Researcher: What is the target?

Modeller: A DUF4384 domain-containing protein from an unclassified Bradyrhizobium, possibly just one domain of it. The site is a helical stretch and the loop preceding it.

Researcher: The target sequence is: MGSTPTALLDLTGASPSNQAELSVEMLPGRTVTIGSLVSFKVTSKKPGYVVLMDVDAAGRLTQIYPNTASLIRTTRSNGNYVKPGSSLIIPLPTDPYTGVRYVVSPPNGQAMIVGILSASPVQILDLPDIPAEILGKPEMVLAYLSKRTSELRIPDQHDQLREAKWSFDAKPYIIQ

The starting nanobody is: EVQLVESGGGLVQAGGSLRLSCVASGITLEDNLLAWYRQPPGNERDWVATIFLGLTGYADSVKGRFTVSRDNAKNTLYLQMNSLEPEDTATYYCWDNEYNIWGQGTLVTVSS

Backbone model:
Amino acid sequence: MGSTPTALLDLTGASPSNQAELSVEMLPGRTVTIGSLVSFKVTSKKPGYVVLMDVDAAGRLTQIYPNTASLIRTTRSNGNYVKPGSSLIIPLPTDPYTGVRYVVSPPNGQAMIVGILSASPVQILDLPDIPAEILGKPEMVLAYLSKRTSELRIPDQHDQLREAKWSFDAKPYIIQ
Amino acid sequence: EVQLVESGGGLVQAGGSLRLSCVASGITLEDNLLAWYRQPPGNERDWVATIFLGLTGYADSVKGRFTVSRDNAKNTLYLQMNSLEPEDTATYYCWDNEYNIWGQGTLVTVSS
Repeated sequence: MGSTPTALLDLTGASPSNQAELSVEMLPGRTVTIGSLVSFKVTSKKPGYVVLMDVDAAGRLTQIYPNTASLIRTTRSNGNYVKPGSSLIIPLPTDPYTGVRYVVSPPNGQAMIVGILSASPVQILDLPDIPAEILGKPEMVLAYLSKRTSELRIPDQHDQLREAKWSFDAKPYIIQ
Repeated sequence: EVQLVESGGGLVQAGGSLRLSCVASGITLEDNLLAWYRQPPGNERDWVATIFLGLTGYADSVKGRFTVSRDNAKNTLYLQMNSLEPEDTATYYCWDNEYNIWGQGTLVTVSS
């Protein structure tokens, strides 16, 4: 059996990068039932633009924030900006529309919320669904999303596609 | 031109071992999400094992008996199968998620 501790630490440190110390907290907790309302608290030790992704028990990837409702309502590209010393609550308590609320949906089972922080402005990430072969293995799912996200290029202010710096936080949760 | 080619299958007695190989050409396996599947006679293709970036996962039916590994220098994915049972009889396929490509399979027959 090979030497595993050092190789695992290197892979974990390299694949799921979180240098910004992004933290995503699911409220009221990580065991929920279908129909429950949930919200998210996001903090980071570096400034950046937050995207929240949900991976359901079947591996379907959904961007839950920013979403169509939040994008239609804002004319500003920085609605998803977070900086050290403050937190972003999603949805905001002052959001008046039921369409911005997050309601737990089928299927039952293990799901995962993934926070992605970009140092560069970004609103929408085009990422694939999670392969069935890694469902139920949170480390593999995070490594997969990290790899796919790192392959993305983001237009700068001159419409030139650029590599971006990303940080990730993932929280498995159970839908009962 | 992109190909995965499995080898190492054959007839083996229950309790025996085999090592399957999957050699890639036209692509590099290096960072890819790779898996072994098997299709027992007359049945659907079942997931067996996955390797991605040094992380591994196994179906419950093979956990502890099978080991998936990769040799990047040889561009080859392996499946070490120990303590084989007649229920392991199947055609074994390797799969690369990045390119969504399958090998043509190698038959493993485990006799009692």

How do they meet?

Modeller: All structures and binding effects here come from computation, not measurement. Numbering is sequential along each chain. Binder L33 lies against target P131, I134 and Y144. Along the target helix, binder F52 covers A143, Y144 and K147, L55 covers E139 and M140, and E98 forms salt bridges with K147 and R148. Binder Y37 hydrogen-bonds to target E133.

Researcher: What do the binder mutations F52V, L53Y and L55F do?

Modeller: Predicted binding is essentially unchanged. In CDR2, V52 trades target K147 for M140, Y53 reaches K147, and F55 adds A143. Binder E98 loses its bridge to target R148, so gains and losses may cancel. The start remains the working design.

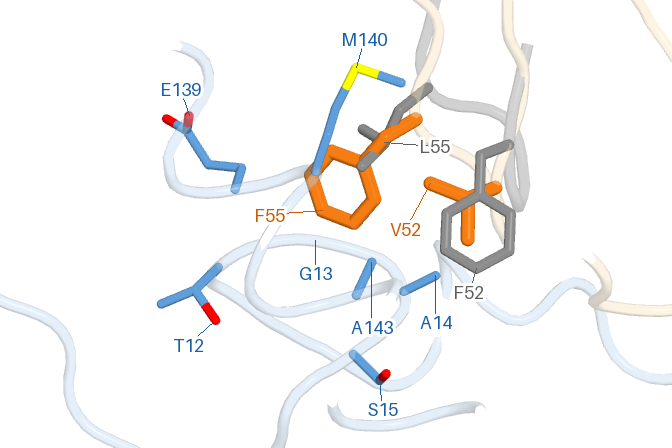
L55F and F52V near target E139, M140 and A143, with old side chains gray, new ones orange and target residues blue. Only one of the repeated predictions is pictured each time, with dashes for its possible hydrogen bonds; the text counts only contacts that most of the models share.

Researcher: And L33F, F52L and T56D?

Modeller: Predicted affinity decreases sharply. The variant has no reliable placement, so its contacts are unknown. A ring in CDR1 may crowd the spot L33 fills beside target P131, I134 and Y144.

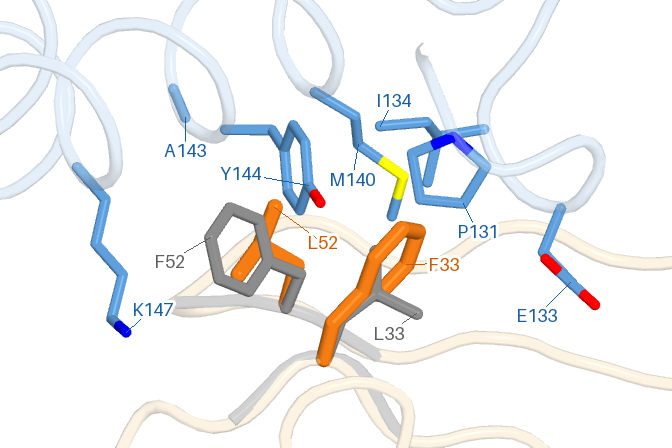
L33F and F52L, overlaid on the earlier pose, near target P131, I134 and Y144.

Researcher: T50S, F52M and L53V?

Modeller: They are computed to be strongly unfavorable, leaving the binding geometry uncertain. Serine lacks a methyl group that binder T50 may use against target M140, but the cause is unresolved.

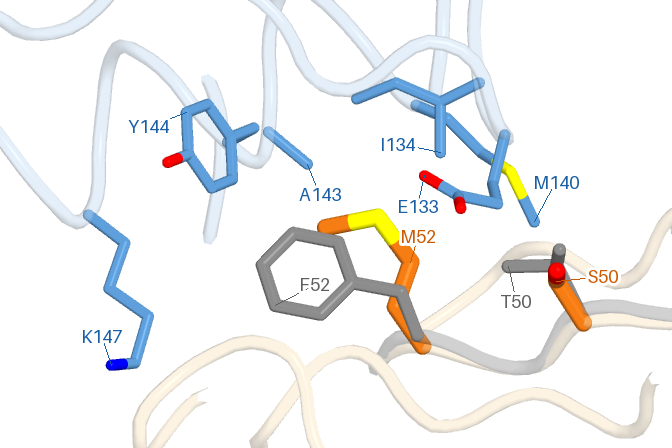
F52M and T50S, overlaid on the earlier pose, near target M140, A143 and Y144.

Researcher: What about D31G, L53F and G54D?

Modeller: Predicted binding is improved, and this becomes the working design. Binder D31 only grazed target K147, whereas G31 hydrogen-bonds to it through the backbone, perhaps helped by glycine's flexibility. Neither F53 nor D54 makes lasting contact, and no mutation can be credited alone.

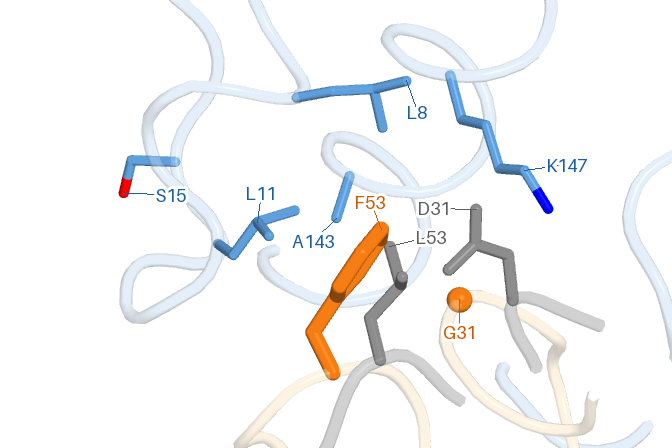
L53F and D31G near target A143 and K147.

Researcher: F52L, G57N and N97H?

Modeller: Predicted affinity increases, so all three are carried forward. Where glycine offered little, binder N57 hydrogen-bonds to the target's E133 backbone and rests against K137 and M140. In CDR3, H97 exchanges a hydrogen bond to target R148 for contact with P131 and Y144, both suited to a flat ring. Binder L52 keeps target A143 and Y144 but releases K147, while F53 now meets A143.

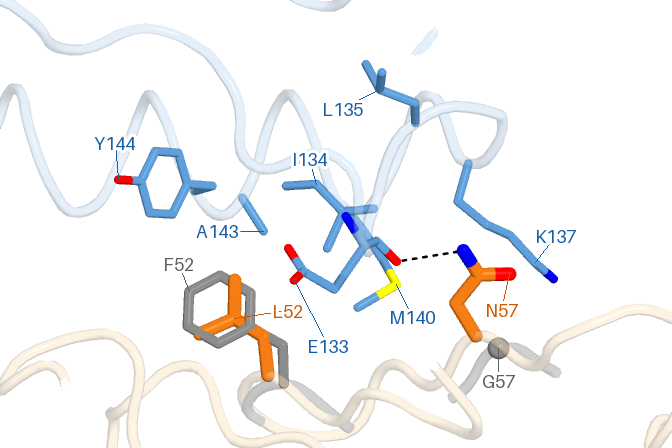
F52L and G57N near target E133, K137, M140 and Y144.

Researcher: L33I, I51V and L55A?

Modeller: This is predicted to impair binding severely, with no dependable pose. Isoleucine branches nearer the backbone and may fit L33's spot poorly, while alanine offers less to cover target E139 and M140.

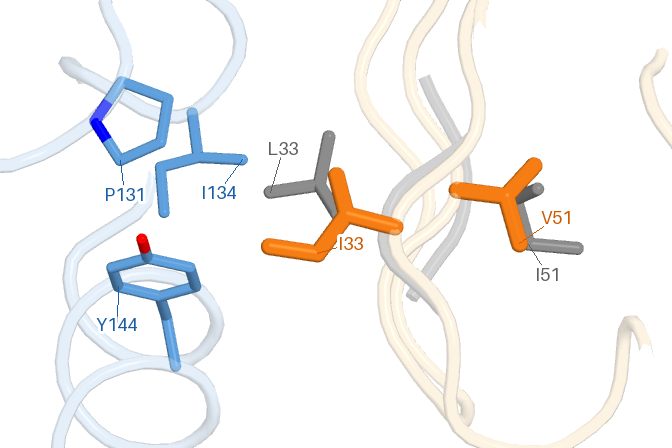
L33I and I51V, overlaid on the earlier pose, near target P131, I134 and Y144.

Researcher: What if L52F, F53L and N57G restore the starting residues?

Modeller: Predicted binding is reduced. Binder F52 regains target K147, but L53 gives up the ring's contacts with A143 and K147, and G57 cannot keep the hydrogen bond to E133. Binder E98 also loses its K147 bridge.

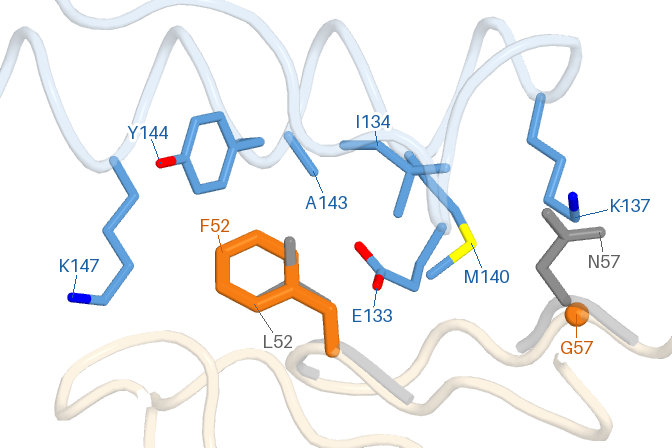
L52F and N57G near target E133, M140, Y144 and K147.

Researcher: I51L, L55S and H97I?

Modeller: Predicted affinity decreases greatly, and the placement is uncertain. Plausibly, small polar serine replaces binder L55 poorly against target M140, and isoleucine cannot mimic H97's ring beside Y144.

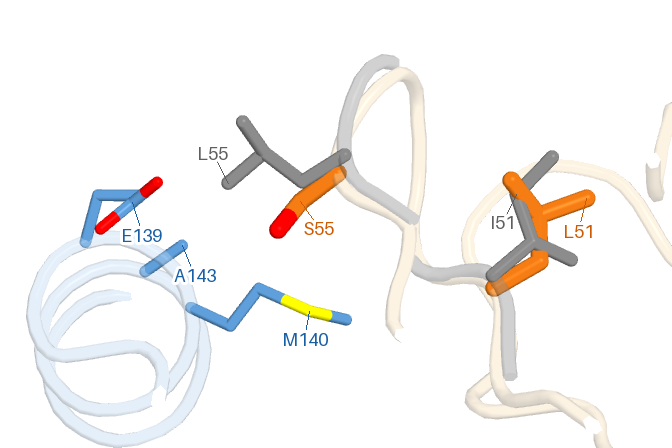
L55S and I51L, overlaid on the earlier pose, near target E139, M140 and A143.

Researcher: G31D, F53Y and L55G?

Modeller: Together they are computed to be highly unfavorable, and no trustworthy complex emerges. Glycine removes the side chain covering target E139 and M140, though the other mutations may contribute.

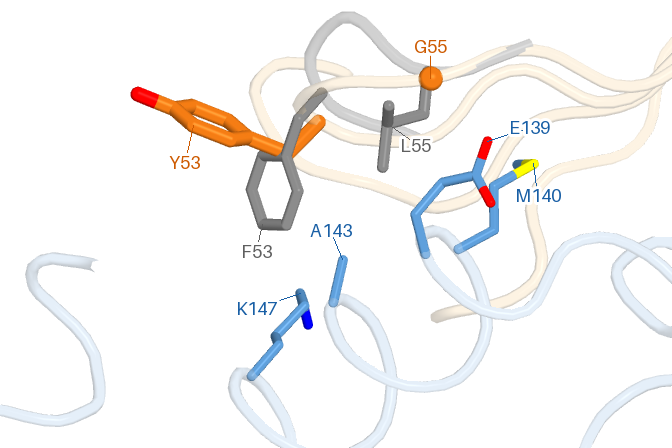
F53Y and L55G, overlaid on the earlier pose, near target E139, M140 and K147.

Researcher: T50A, E98D and N100D?

Modeller: These are predicted to improve binding and join the working design. Binder A50 touches target E133, as T50 did. The shorter D98 keeps the K147 bridge, loses R148 and remains near the like-charged E151. Binder position 100 stays off the interface. These contacts do not explain the gain.

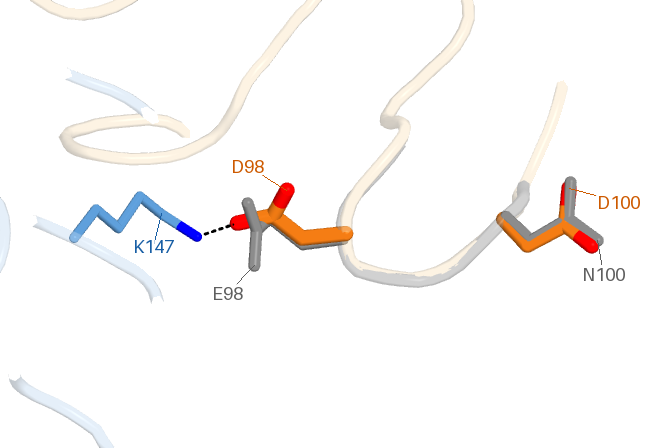
E98D and N100D with target K147, the old binder overlaid on the new pose.

Researcher: G31D, F53E and N57A?

Modeller: Predicted binding is greatly reduced. Binder N57 was hydrogen-bonding to the target backbone at both E133 and L135, which alanine's side chain cannot do. E53 loses the ring's contacts with target A143 and K147, and D31, like G31, only brushes K147.

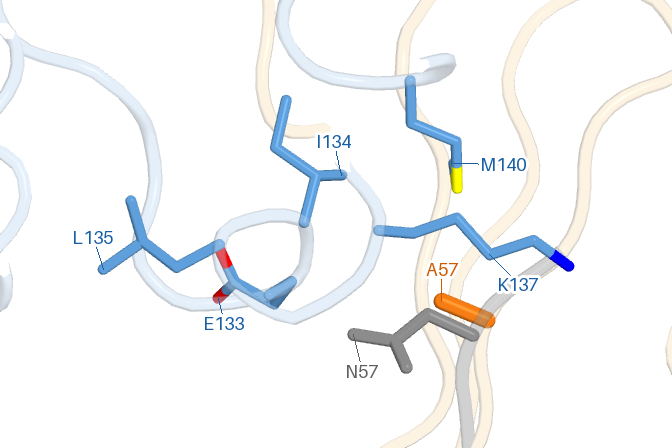
N57A near target E133, L135, K137 and M140.

Researcher: And G31D and F53E with N57G?

Modeller: Again, predicted affinity decreases steeply. The same hydrogen bonds and ring contacts disappear. Neither acidic binder residue bridges to target K147, so a nearby opposite charge seems insufficient.

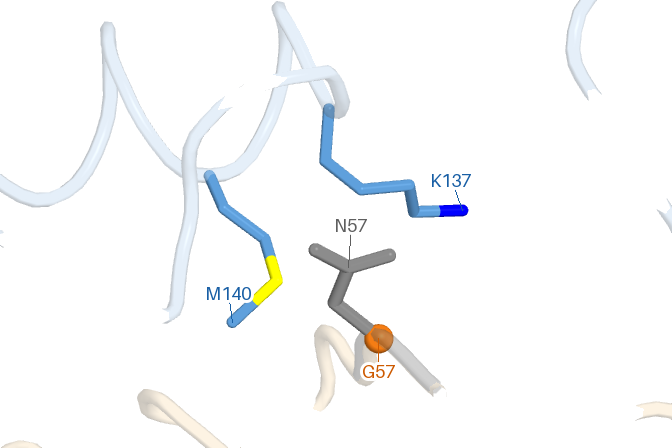
N57G near target K137 and M140, the old binder overlaid on the new pose.

Researcher: L52R, F53D and T56S?

Modeller: They are predicted to impair binding heavily, without a credible pose. Two charges replace the binder's nonpolar cover over target A143 and Y144, which probably suits that surface poorly. Arginine might also repel target K147.

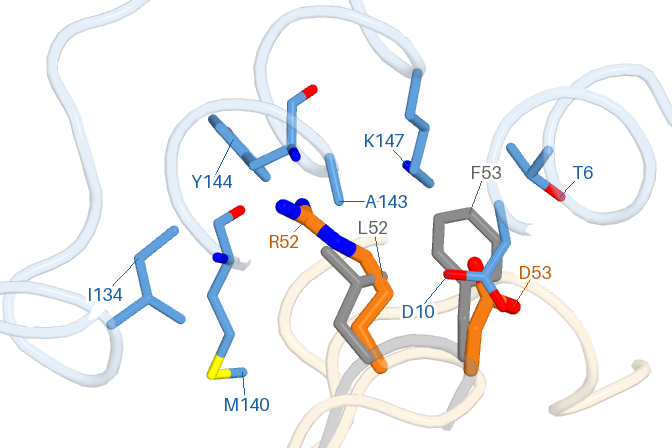
L52R and F53D, overlaid on the earlier pose, near target A143, Y144 and K147.

Researcher: G31A, F53Y and L55V?

Modeller: The combination is computed to be unfavorable. Binder Y53 keeps target K147 but loses A143, perhaps because the hydroxyl shifts the ring. V55 retains target E139 and M140 and adds K137, while A31 changes little. Extra contact need not mean a better fit.

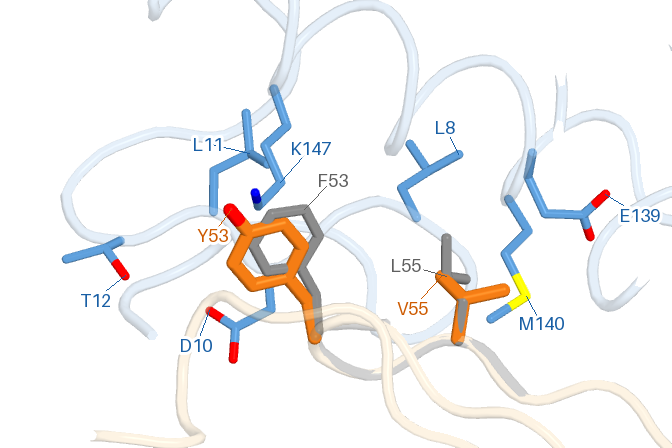
F53Y and L55V near target E139, M140 and K147, the old binder overlaid on the new pose.

Researcher: E30K, L52F and L55G?

Modeller: Predicted affinity decreases. Binder G55 loses target E139 and scarcely reaches M140. F52 adds target K147 and G31 hydrogen-bonds to it, but F53 slips off A143. Position 30 makes no lasting contact either way. Uncovering the helix may outweigh the gains.

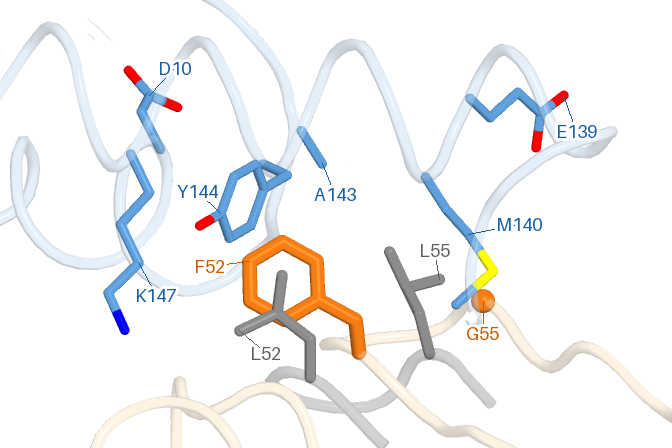
L52F and L55G near target E139, M140, A143 and K147.

Researcher: A35H, D54P and N57M?

Modeller: Predicted binding is reduced. Binder M57 spreads across more of the target loop but loses N57's backbone hydrogen bonds. H35 meets target E133 as binder W95 leaves it. P54 removes a charge near target D10, yet F53 loses A143 and K147, possibly because proline reshapes CDR2.

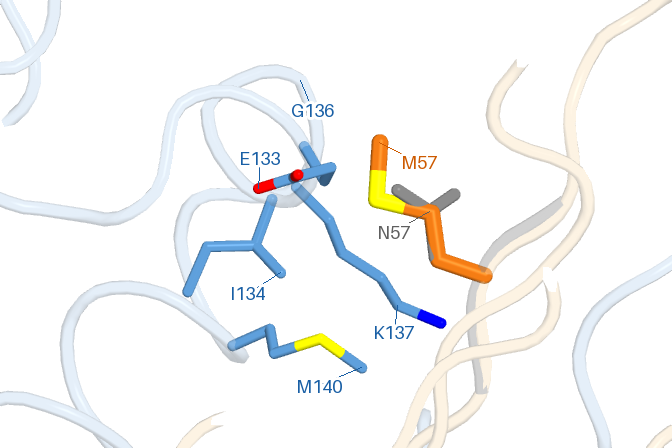
N57M near target E133, I134, K137 and M140, the old binder overlaid on the new pose.

Researcher: E30G, A50G and F53Q?

Modeller: This variant is predicted to impair binding. Binder G50 loses target E133, and Q53 only skims A143 and K147, where the ring lay snugly. Position 30 stays out of contact. Binder L52 gains target M140 and D98 bridges to R148, apparently without compensating.

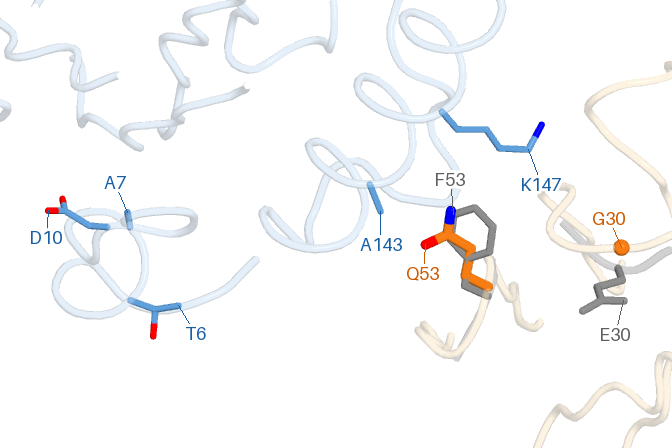
F53Q and E30G near target A143 and K147.

Researcher: Which design is best overall?

Modeller: The working design, carrying D31G, T50A, F52L, L53F, G54D, G57N, N97H, E98D and N100D. Its predicted binding is greatly improved over the start, and its modelled interface is confident.

Its sequence is: EVQLVESGGGLVQAGGSLRLSCVASGITLEGNLLAWYRQPPGNERDWVAAILFDLTNYADSVKGRFTVSRDNAKNTLYLQMNSLEPEDTATYYCWDHDYDIWGQGTLVTVSS

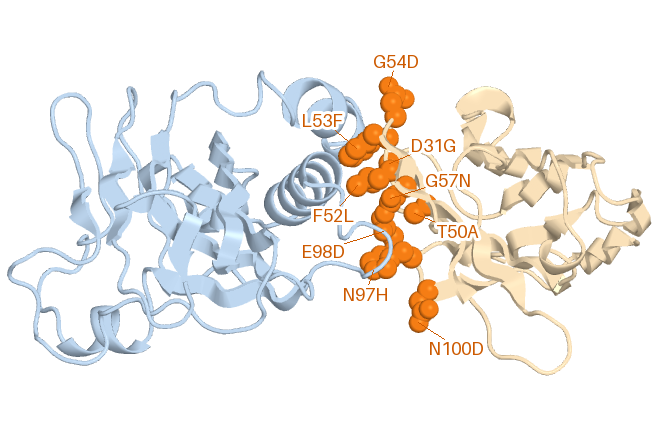
The final complex, with the target pale blue, the binder pale orange and side chains that differ from the start as orange spheres.

Researcher: So what does this target want from a binder?

Modeller: The predictions favor nonpolar cover along the target helix: binder L52 against A143 and Y144, F53 against A143 and K147, and L55 against E139 and M140. Binder L33 and H97 fit against target P131 and Y144.

Polar groups are favored where they have definite partners: binder N57 with the target's E133 and L135 backbone, Y37 with E133, and an acid at 98 with K147. Binder W47, A50 and W95 also surround target E133.

The predictions argue against replacing L33, putting charges at 52 or 53, shrinking L55, or giving up N57's hydrogen bonds. Because the mutations came in groups, each single-position preference remains an inference.